# Nanobody variants against a DUF1844 protein

The target is a DUF1844 domain-containing protein from unclassified Candidatus Bathyarchaeota.

Target sequence: MSKPDPPGNSPQSFDLTALDLDHLLGLFINILTAKAWQYMGLRLIPGKEEAEKDLVKAAAAIDSLSVMVDKLAPRLPEEDLAGLRAILTDLQINYARQS

Starting nanobody, numbered sequentially: QVQLQESGGGLVQPGGSLRLSCAASGFILGISNMYWVRQAPEKGLEWVSTITAIDGSTYYKDSVKGRFTVSRDNAKNTLYLQMNSLKPEDAAQYYCAKGKRYGQDPFSISDSFIYRGQGTQVTVSS

Co-folded model of the target and the binder:
Amino acid sequence: MSKPDPPGNSPQSFDLTALDLDHLLGLFINILTAKAWQYMGLRLIPGKEEAEKDLVKAAAAIDSLSVMVDKLAPRLPEEDLAGLRAILTDLQINYARQS
Amino acid sequence: QVQLQESGGGLVQPGGSLRLSCAASGFILGISNMYWVRQAPEKGLEWVSTITAIDGSTYYKDSVKGRFTVSRDNAKNTLYLQMNSLKPEDAAQYYCAKGKRYGQDPFSISDSFIYRGQGTQVTVSS
């Protein structure tokens, strides 16, 4: 390739507010899913040697995810929605096991 | 309803370039794993490229790496494949495809191509 892309897939002057709301919700769902696992101590935070639990923040992330999934649901194909709900269910089950 | 429509194929000489487009509707392209696959005459479907949901990481079949570039325009809900330095072995019907569901492993192939368009023909000859 004669011209390198930026590292990863990050545009150099990316403005998140330029994204449509549906895309933003998808992005936030992805990020909060990772944060929920991290706060339950089931996924390491990048650059840290051990997981650090914070079940208050895990619950907040899971609750926020539930709302975002509900708002996005009417605009998703049924199988995409089923995938999101399965992820949310897994988080909720694992949260209950930690608490 | 998930719909995918490929365009941009054609006849090109070896060493030439083409840019394929895939217009998507009925789903959000930016949160879906998306693929380019191709089928040459009398052959099965062959994976060409992946762009992953959300972070947009890209992956390529070894034989096209460095020559092909997958990208997307989330505002237009459109996937692209830029094909440079085309070779006779690249001639095929090209399809874009959507992963079956959100959260699916982008490299789980068994169900990955349920949603695809009708394809666009790429022909490489002098």

All structures and binding outcomes here are computed predictions, not measurements.

## 1. I28D+I54N

Binder Ile28 rests against target Asp22, His23 and Leu76, and binder Ile54 against target Leu27 and Asn30. Is I28D+I54N favourable or unfavourable for predicted binding?

Strongly unfavourable, so the start remains the working design. No reliable complex emerges, perhaps because polar groups replace hydrophobic packing and add a negative charge near target Asp22.

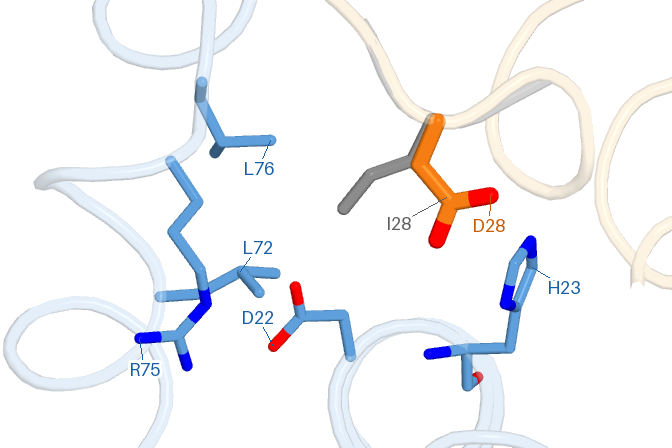
I28D overlaid on the earlier pose, with the old side chain gray, the new one orange, and target residues including Asp22, His23 and Leu76 blue. Here and below, any dashes link polar atoms that lie close in one sampled model; only those that persist from model to model count as bonds in the text.

## 2. L29F+G30L

Binder Leu29 has no consistent contact, and Gly30 grazes target His23. Would L29F+G30L be a gain or a loss?

A predicted gain, and both replacements are kept. Binder Leu30 lies against target His23, which binder Phe29 brushes and Asn77 now hydrogen-bonds, while Ile28 and Asn74 lose their packing there. Leucine may fill space that glycine leaves empty.

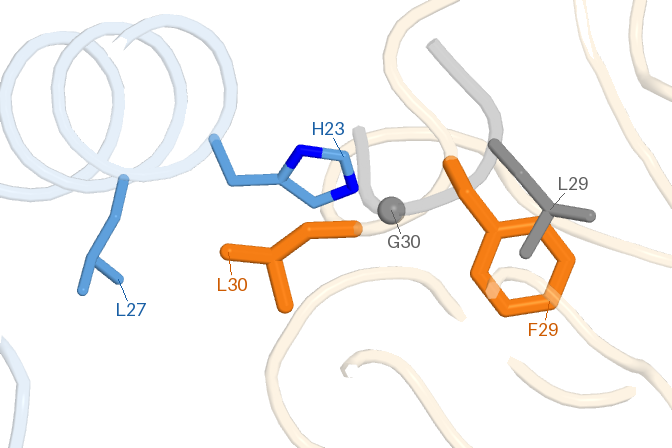
L29F+G30L beside target His23 and Leu27.

## 3. G26L+F29V+I31L

Binder Gly26 and Phe29 skim target Pro77 and His23, respectively, and binder Ile31 meets target Gly26. Is G26L+F29V+I31L predicted to be the better binder?

Yes, and all three enter the working design. Binder Leu26 and Leu31 keep the same partners, while Val29 has none. Binder Ile28 trades target Leu76 for His23, and binder Asn77 loses its hydrogen bond. These contacts do not explain the improvement.

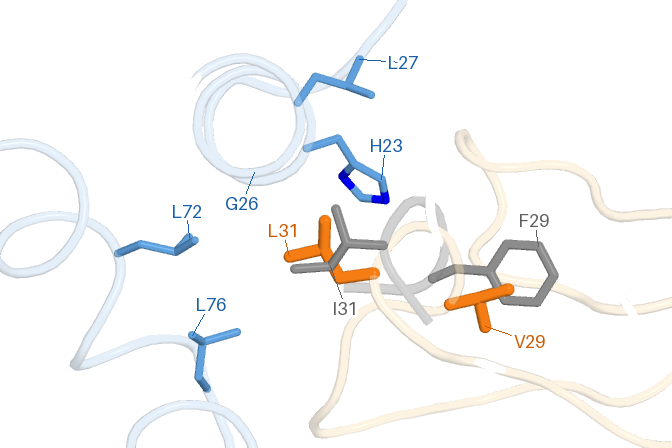
F29V+I31L near target His23, Gly26 and Leu27.

## 4. L30N+Y102Q

Binder Leu30 touches target His23 and Leu27. Binder Tyr102 sits against target Asp80, Leu84 and Ile87, with its backbone hydrogen-bonded to Asp80. Does L30N+Y102Q raise, lower or preserve binding?

It sharply lowers predicted binding, leaving the binder's placement uncertain. Amides probably cover these hydrophobic patches poorly.

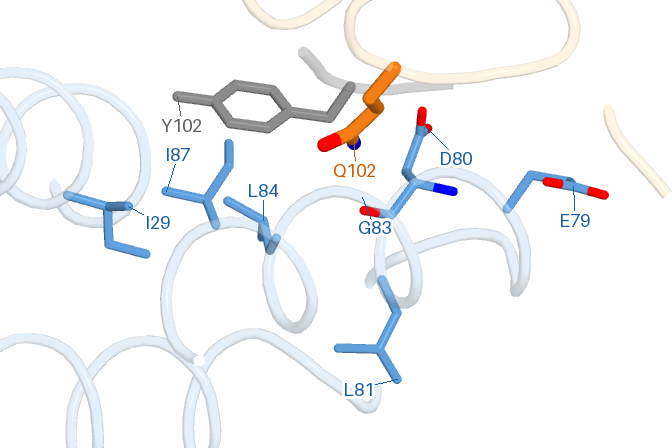
Y102Q overlaid on the earlier pose, near target Asp80, Leu84 and Ile87.

## 5. L30S+R101N+Y102F

Binder Arg101 leans on target Glu79, while binder Leu30 and Tyr102 cover the target's Leu27 and Leu84 patches. Does L30S+R101N+Y102F lose affinity?

Yes, a large loss is predicted, with no dependable structure. Phenylalanine keeps a ring, but the missing hydroxyl or either of the other shortened side chains could be responsible.

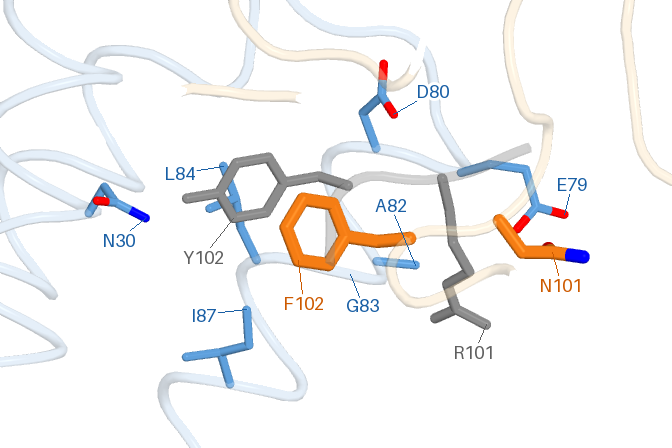
R101N+Y102F overlaid on the earlier pose, near target Glu79 and Leu84.

## 6. L30I+Y102H

Binder Leu30 contacts target His23 and Leu27, and binder Tyr102 spans target Asp80, Leu84 and Ile87. Does L30I+Y102H weaken or strengthen binding?

It weakens modelled binding. In a shifted pose, binder Ile30 meets target Gly26 and Leu27, and its backbone hydrogen-bonds to target Asn30. Binder His102 retains target Asp80 and Leu84 but misses Ile87, suggesting that the smaller ring covers too little.

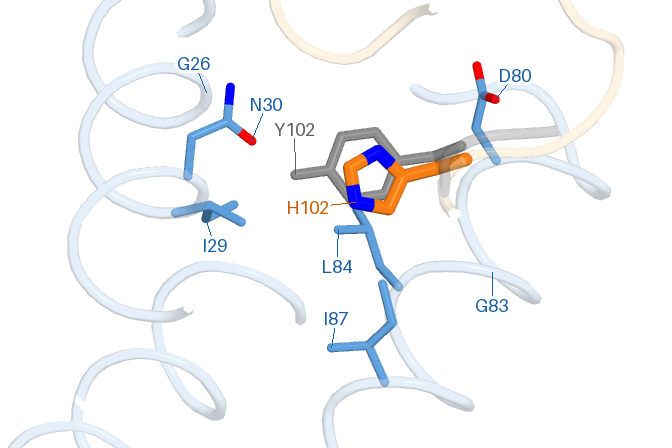
Y102H beside target Asp80, Leu84 and Ile87.

## 7. I54T+R101Q

Binder Ile54 rests on target Asn30, and binder Arg101 on target Glu79. Is I54T+R101Q favourable or unfavourable?

Unfavourable, by prediction. Binder Gln101 keeps its partner, but Thr54 only grazes target Asn30. The binder also shifts, drawing its Ile28 and Leu30 off target His23 toward neighbouring residues. Thinner packing at target Asn30 and His23 may explain the decline.

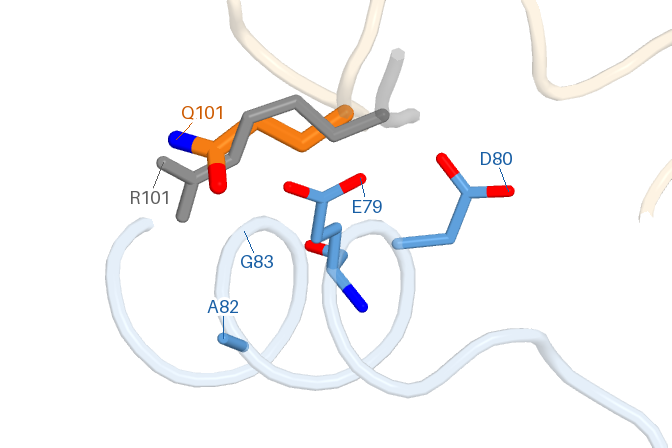
R101Q beside target Glu79, Asp80, Ala82 and Gly83.

## 8. R101Y+Y102L

Binder Arg101 and Tyr102 lie along the target helix from Glu79 to Ile87. Would R101Y+Y102L be a gain or a loss?

A large predicted loss, without a trustworthy pose. A tyrosine one position earlier apparently cannot stand in for the original pair.

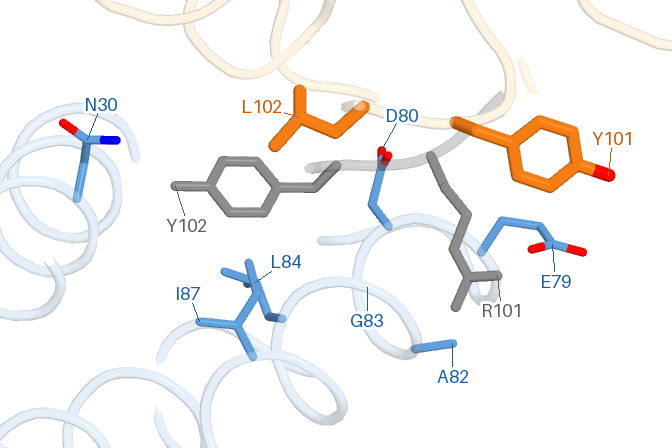
R101Y+Y102L overlaid on the earlier pose, near target Glu79, Leu84 and Ile87.

## 9. I28Q+Y115H

Binder Ile28 touches target Asp22 and His23, while binder Tyr115 skims target Glu79. Is I28Q+Y115H predicted to be the better binder?

No, it is predicted to be much worse, and its placement is unresolved. Losing the more closely packed isoleucine is the likelier cause, though neither replacement is tested alone.

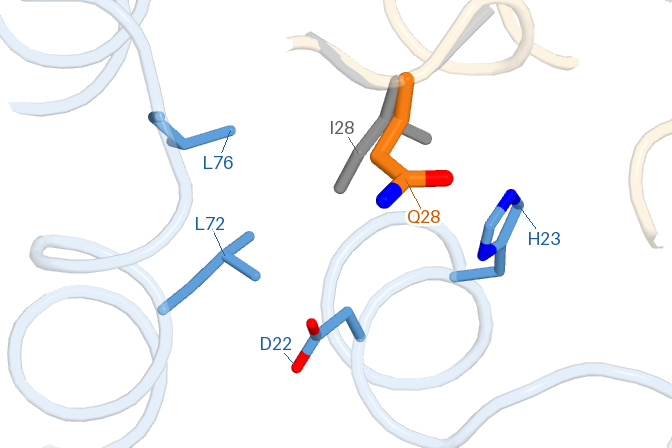
I28Q overlaid on the earlier pose, near target Asp22 and His23.

## 10. K100G+Y102F

Binder Lys100 brushes target Glu79 and Asp80, and binder Tyr102 covers target Asp80, Leu84 and Ile87. Does K100G+Y102F raise, lower or preserve binding?

It greatly lowers computed binding, and no convincing complex forms. Glycine removes a positive charge near two acids and may loosen the loop. The lost tyrosine hydroxyl could also matter.

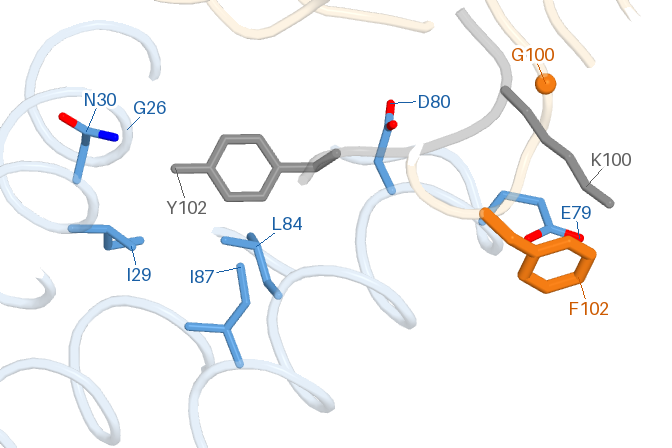
K100G+Y102F overlaid on the earlier pose, near target Glu79, Asp80 and Leu84.

## 11. I28T+I54Y

Binder Ile28 meets target Asp22 and His23, and binder Ile54 meets target Asn30. Does I28T+I54Y lose affinity?

Yes, predicted affinity falls steeply, and the geometry is uncertain. Threonine may offer too little hydrophobic surface, while tyrosine may fit poorly where isoleucine sits.

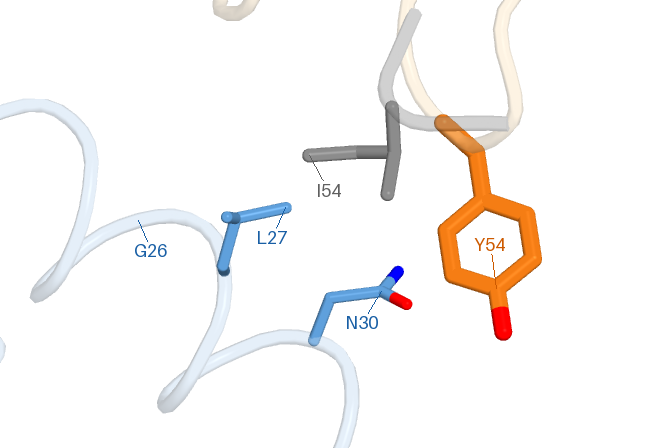
I54Y overlaid on the earlier pose, near target Gly26, Leu27 and Asn30.

## 12. I54N+Y102L

Binder Ile54 and Tyr102 touch separate target helices, around Asn30 and Leu84. Does I54N+Y102L weaken or strengthen binding?

It severely weakens expected binding, with no reliable arrangement. Packing against both helices may suffer at once.

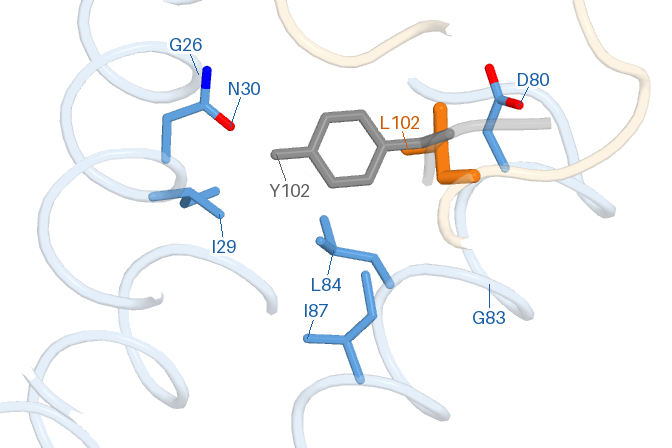
Y102L with target Asn30, Asp80, Leu84 and Ile87.

## 13. R101P+Y102F

Binder Arg101 contacts target Glu79, and the backbone of binder Tyr102 hydrogen-bonds to target Asp80. Is R101P+Y102F favourable or unfavourable?

Highly unfavourable in the prediction, which yields no credible pose. Proline may distort that stretch of backbone, and its effect cannot be separated from losing the hydroxyl.

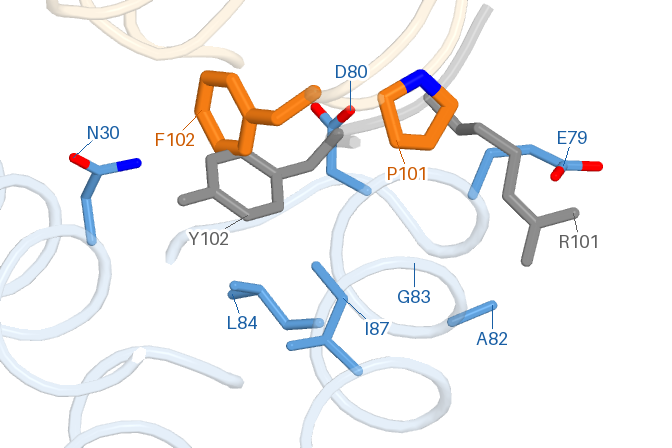
R101P+Y102F overlaid on the earlier pose, near target Glu79, Asp80 and Leu84.

## 14. V29F+L30T

Binder Val29 has no lasting contact, while Leu30 lies against target His23 and Leu27. Would V29F+L30T be a gain or a loss?

A predicted gain, and this becomes the working design. Binder Thr30 keeps both contacts, hydrogen-bonds to the backbone of target His23, and uses its own backbone to bond to target Asn30. Binder Phe29 brushes target His23.

As the pose shifts, binder Leu31 reaches target Ile29 and Leu84, and binder Ile28 regains target Leu76. Threonine's compact mix of packing and hydrogen bonding plausibly helps, though phenylalanine may contribute.

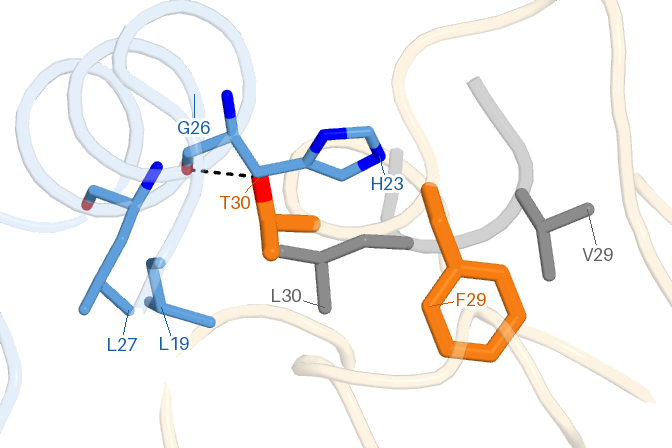
V29F+L30T beside target Leu19, His23, Gly26 and Leu27.

## 15. I28Y+T30E

Binder Ile28 nestles among target Asp22, His23 and Leu76, and binder Thr30 hydrogen-bonds to target His23 and Asn30. Is I28Y+T30E predicted to be the better binder?

No, it is predicted to be far worse, with no settled placement. The larger side chains may crowd the helix, and glutamate cannot donate threonine's side-chain hydrogen bond.

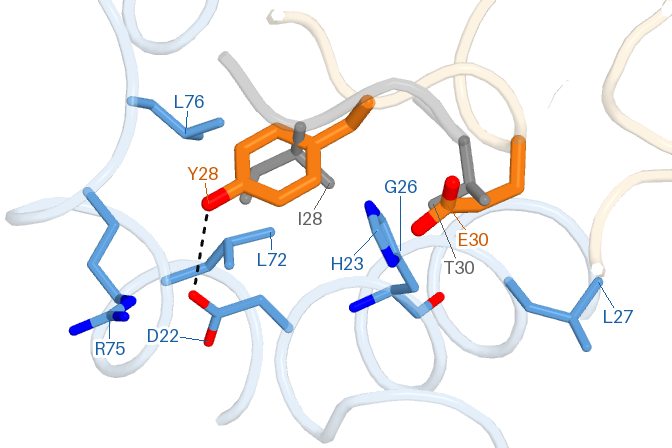
I28Y+T30E overlaid on the earlier pose, near target Asp22, His23 and Leu27.

## 16. T30I+R101H

Binder Thr30 engages target His23, Leu27 and Asn30, while binder Arg101 now spans target Glu79, Ala82 and Gly83. Does T30I+R101H raise, lower or preserve binding?

It lowers modelled binding substantially, leaving the contacts uncertain. Isoleucine lacks threonine's hydroxyl and histidine lacks arginine's reach, so either could be costly.

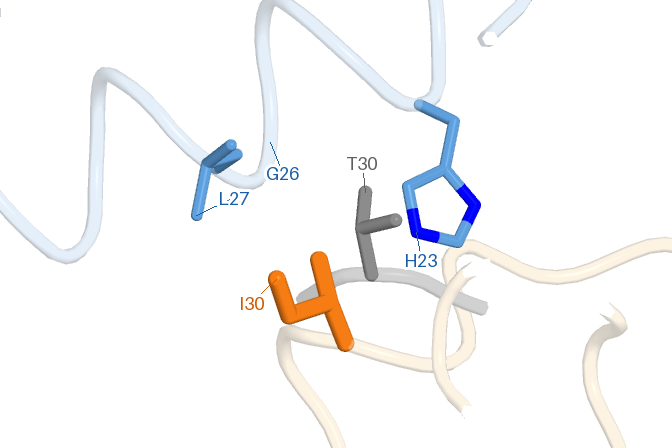
T30I beside target His23, Gly26 and Leu27.

## 17. F29L+T30Y

Binder Phe29 skims target His23, whose backbone accepts a hydrogen bond from binder Thr30. Does F29L+T30Y lose affinity?

Yes, predicted affinity drops heavily. Binder Leu29 has no stable partner. Binder Tyr30 meets target Gly26 and Leu27 and keeps the backbone bond to target Asn30, but loses His23. Binder Arg101 also leaves target Ala82 and Gly83, and binder Tyr102 loses packing against target Asp80. The bulky ring may disturb how both loops sit.

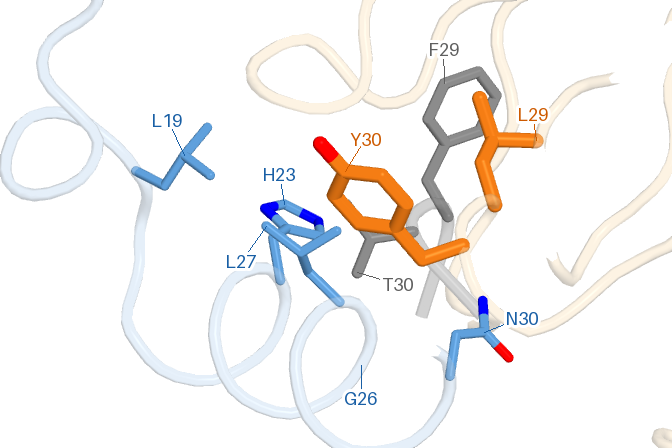
F29L+T30Y beside target His23, Gly26, Leu27 and Asn30.

## What does this target want from a binder?

The best design is variant 14, which carries G26L+L29F+G30T+I31L relative to the start and is predicted to bind far better.

Final sequence: QVQLQESGGGLVQPGGSLRLSCAASLFIFTLSNMYWVRQAPEKGLEWVSTITAIDGSTYYKDSVKGRFTVSRDNAKNTLYLQMNSLKPEDAAQYYCAKGKRYGQDPFSISDSFIYRGQGTQVTVSS

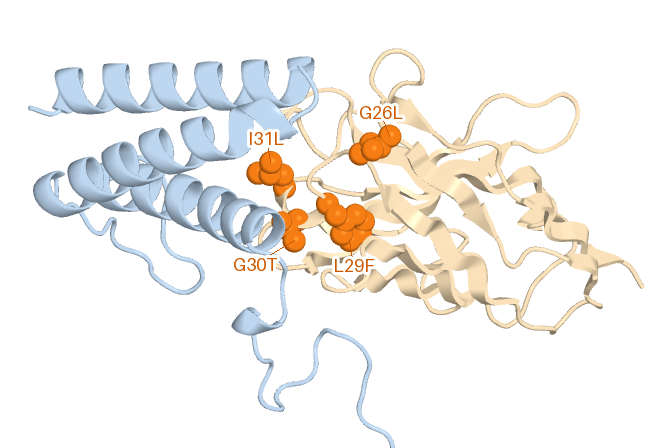
The final complex, with the target pale blue, the binder pale orange and side chains that differ from the start as orange spheres.

Against the target helix bearing His23, the predictions favour aliphatic side chains around a small hydrogen-bond donor: binder Ile28, Leu31 and Ile54 around Thr30. The binder's framework adds a hydrogen bond from Asn77 to target His23. Binder Leu26 and Phe29 have little direct contact, and their individual value is unclear.

Against the target helix bearing Asp80, they favour binder Lys98 for a salt bridge to that residue, a long Arg101, and Tyr102. That tyrosine covers target Asp80, Gly83, Leu84 and Ile87, and in the final model it also hydrogen-bonds across to target Asn30. Binder Val2 and Phe27 rest on nearby target Pro77, though they, like binder Asn77 and Lys98, are never varied.

The predictions disfavour polar or bulky aromatic replacements at binder positions 28 and 54, glutamate or tyrosine at 30, and every tested variant that replaces Arg101 or Tyr102, even with phenylalanine at 102. Because all replacements come in combinations, these preferences for single positions remain inferences.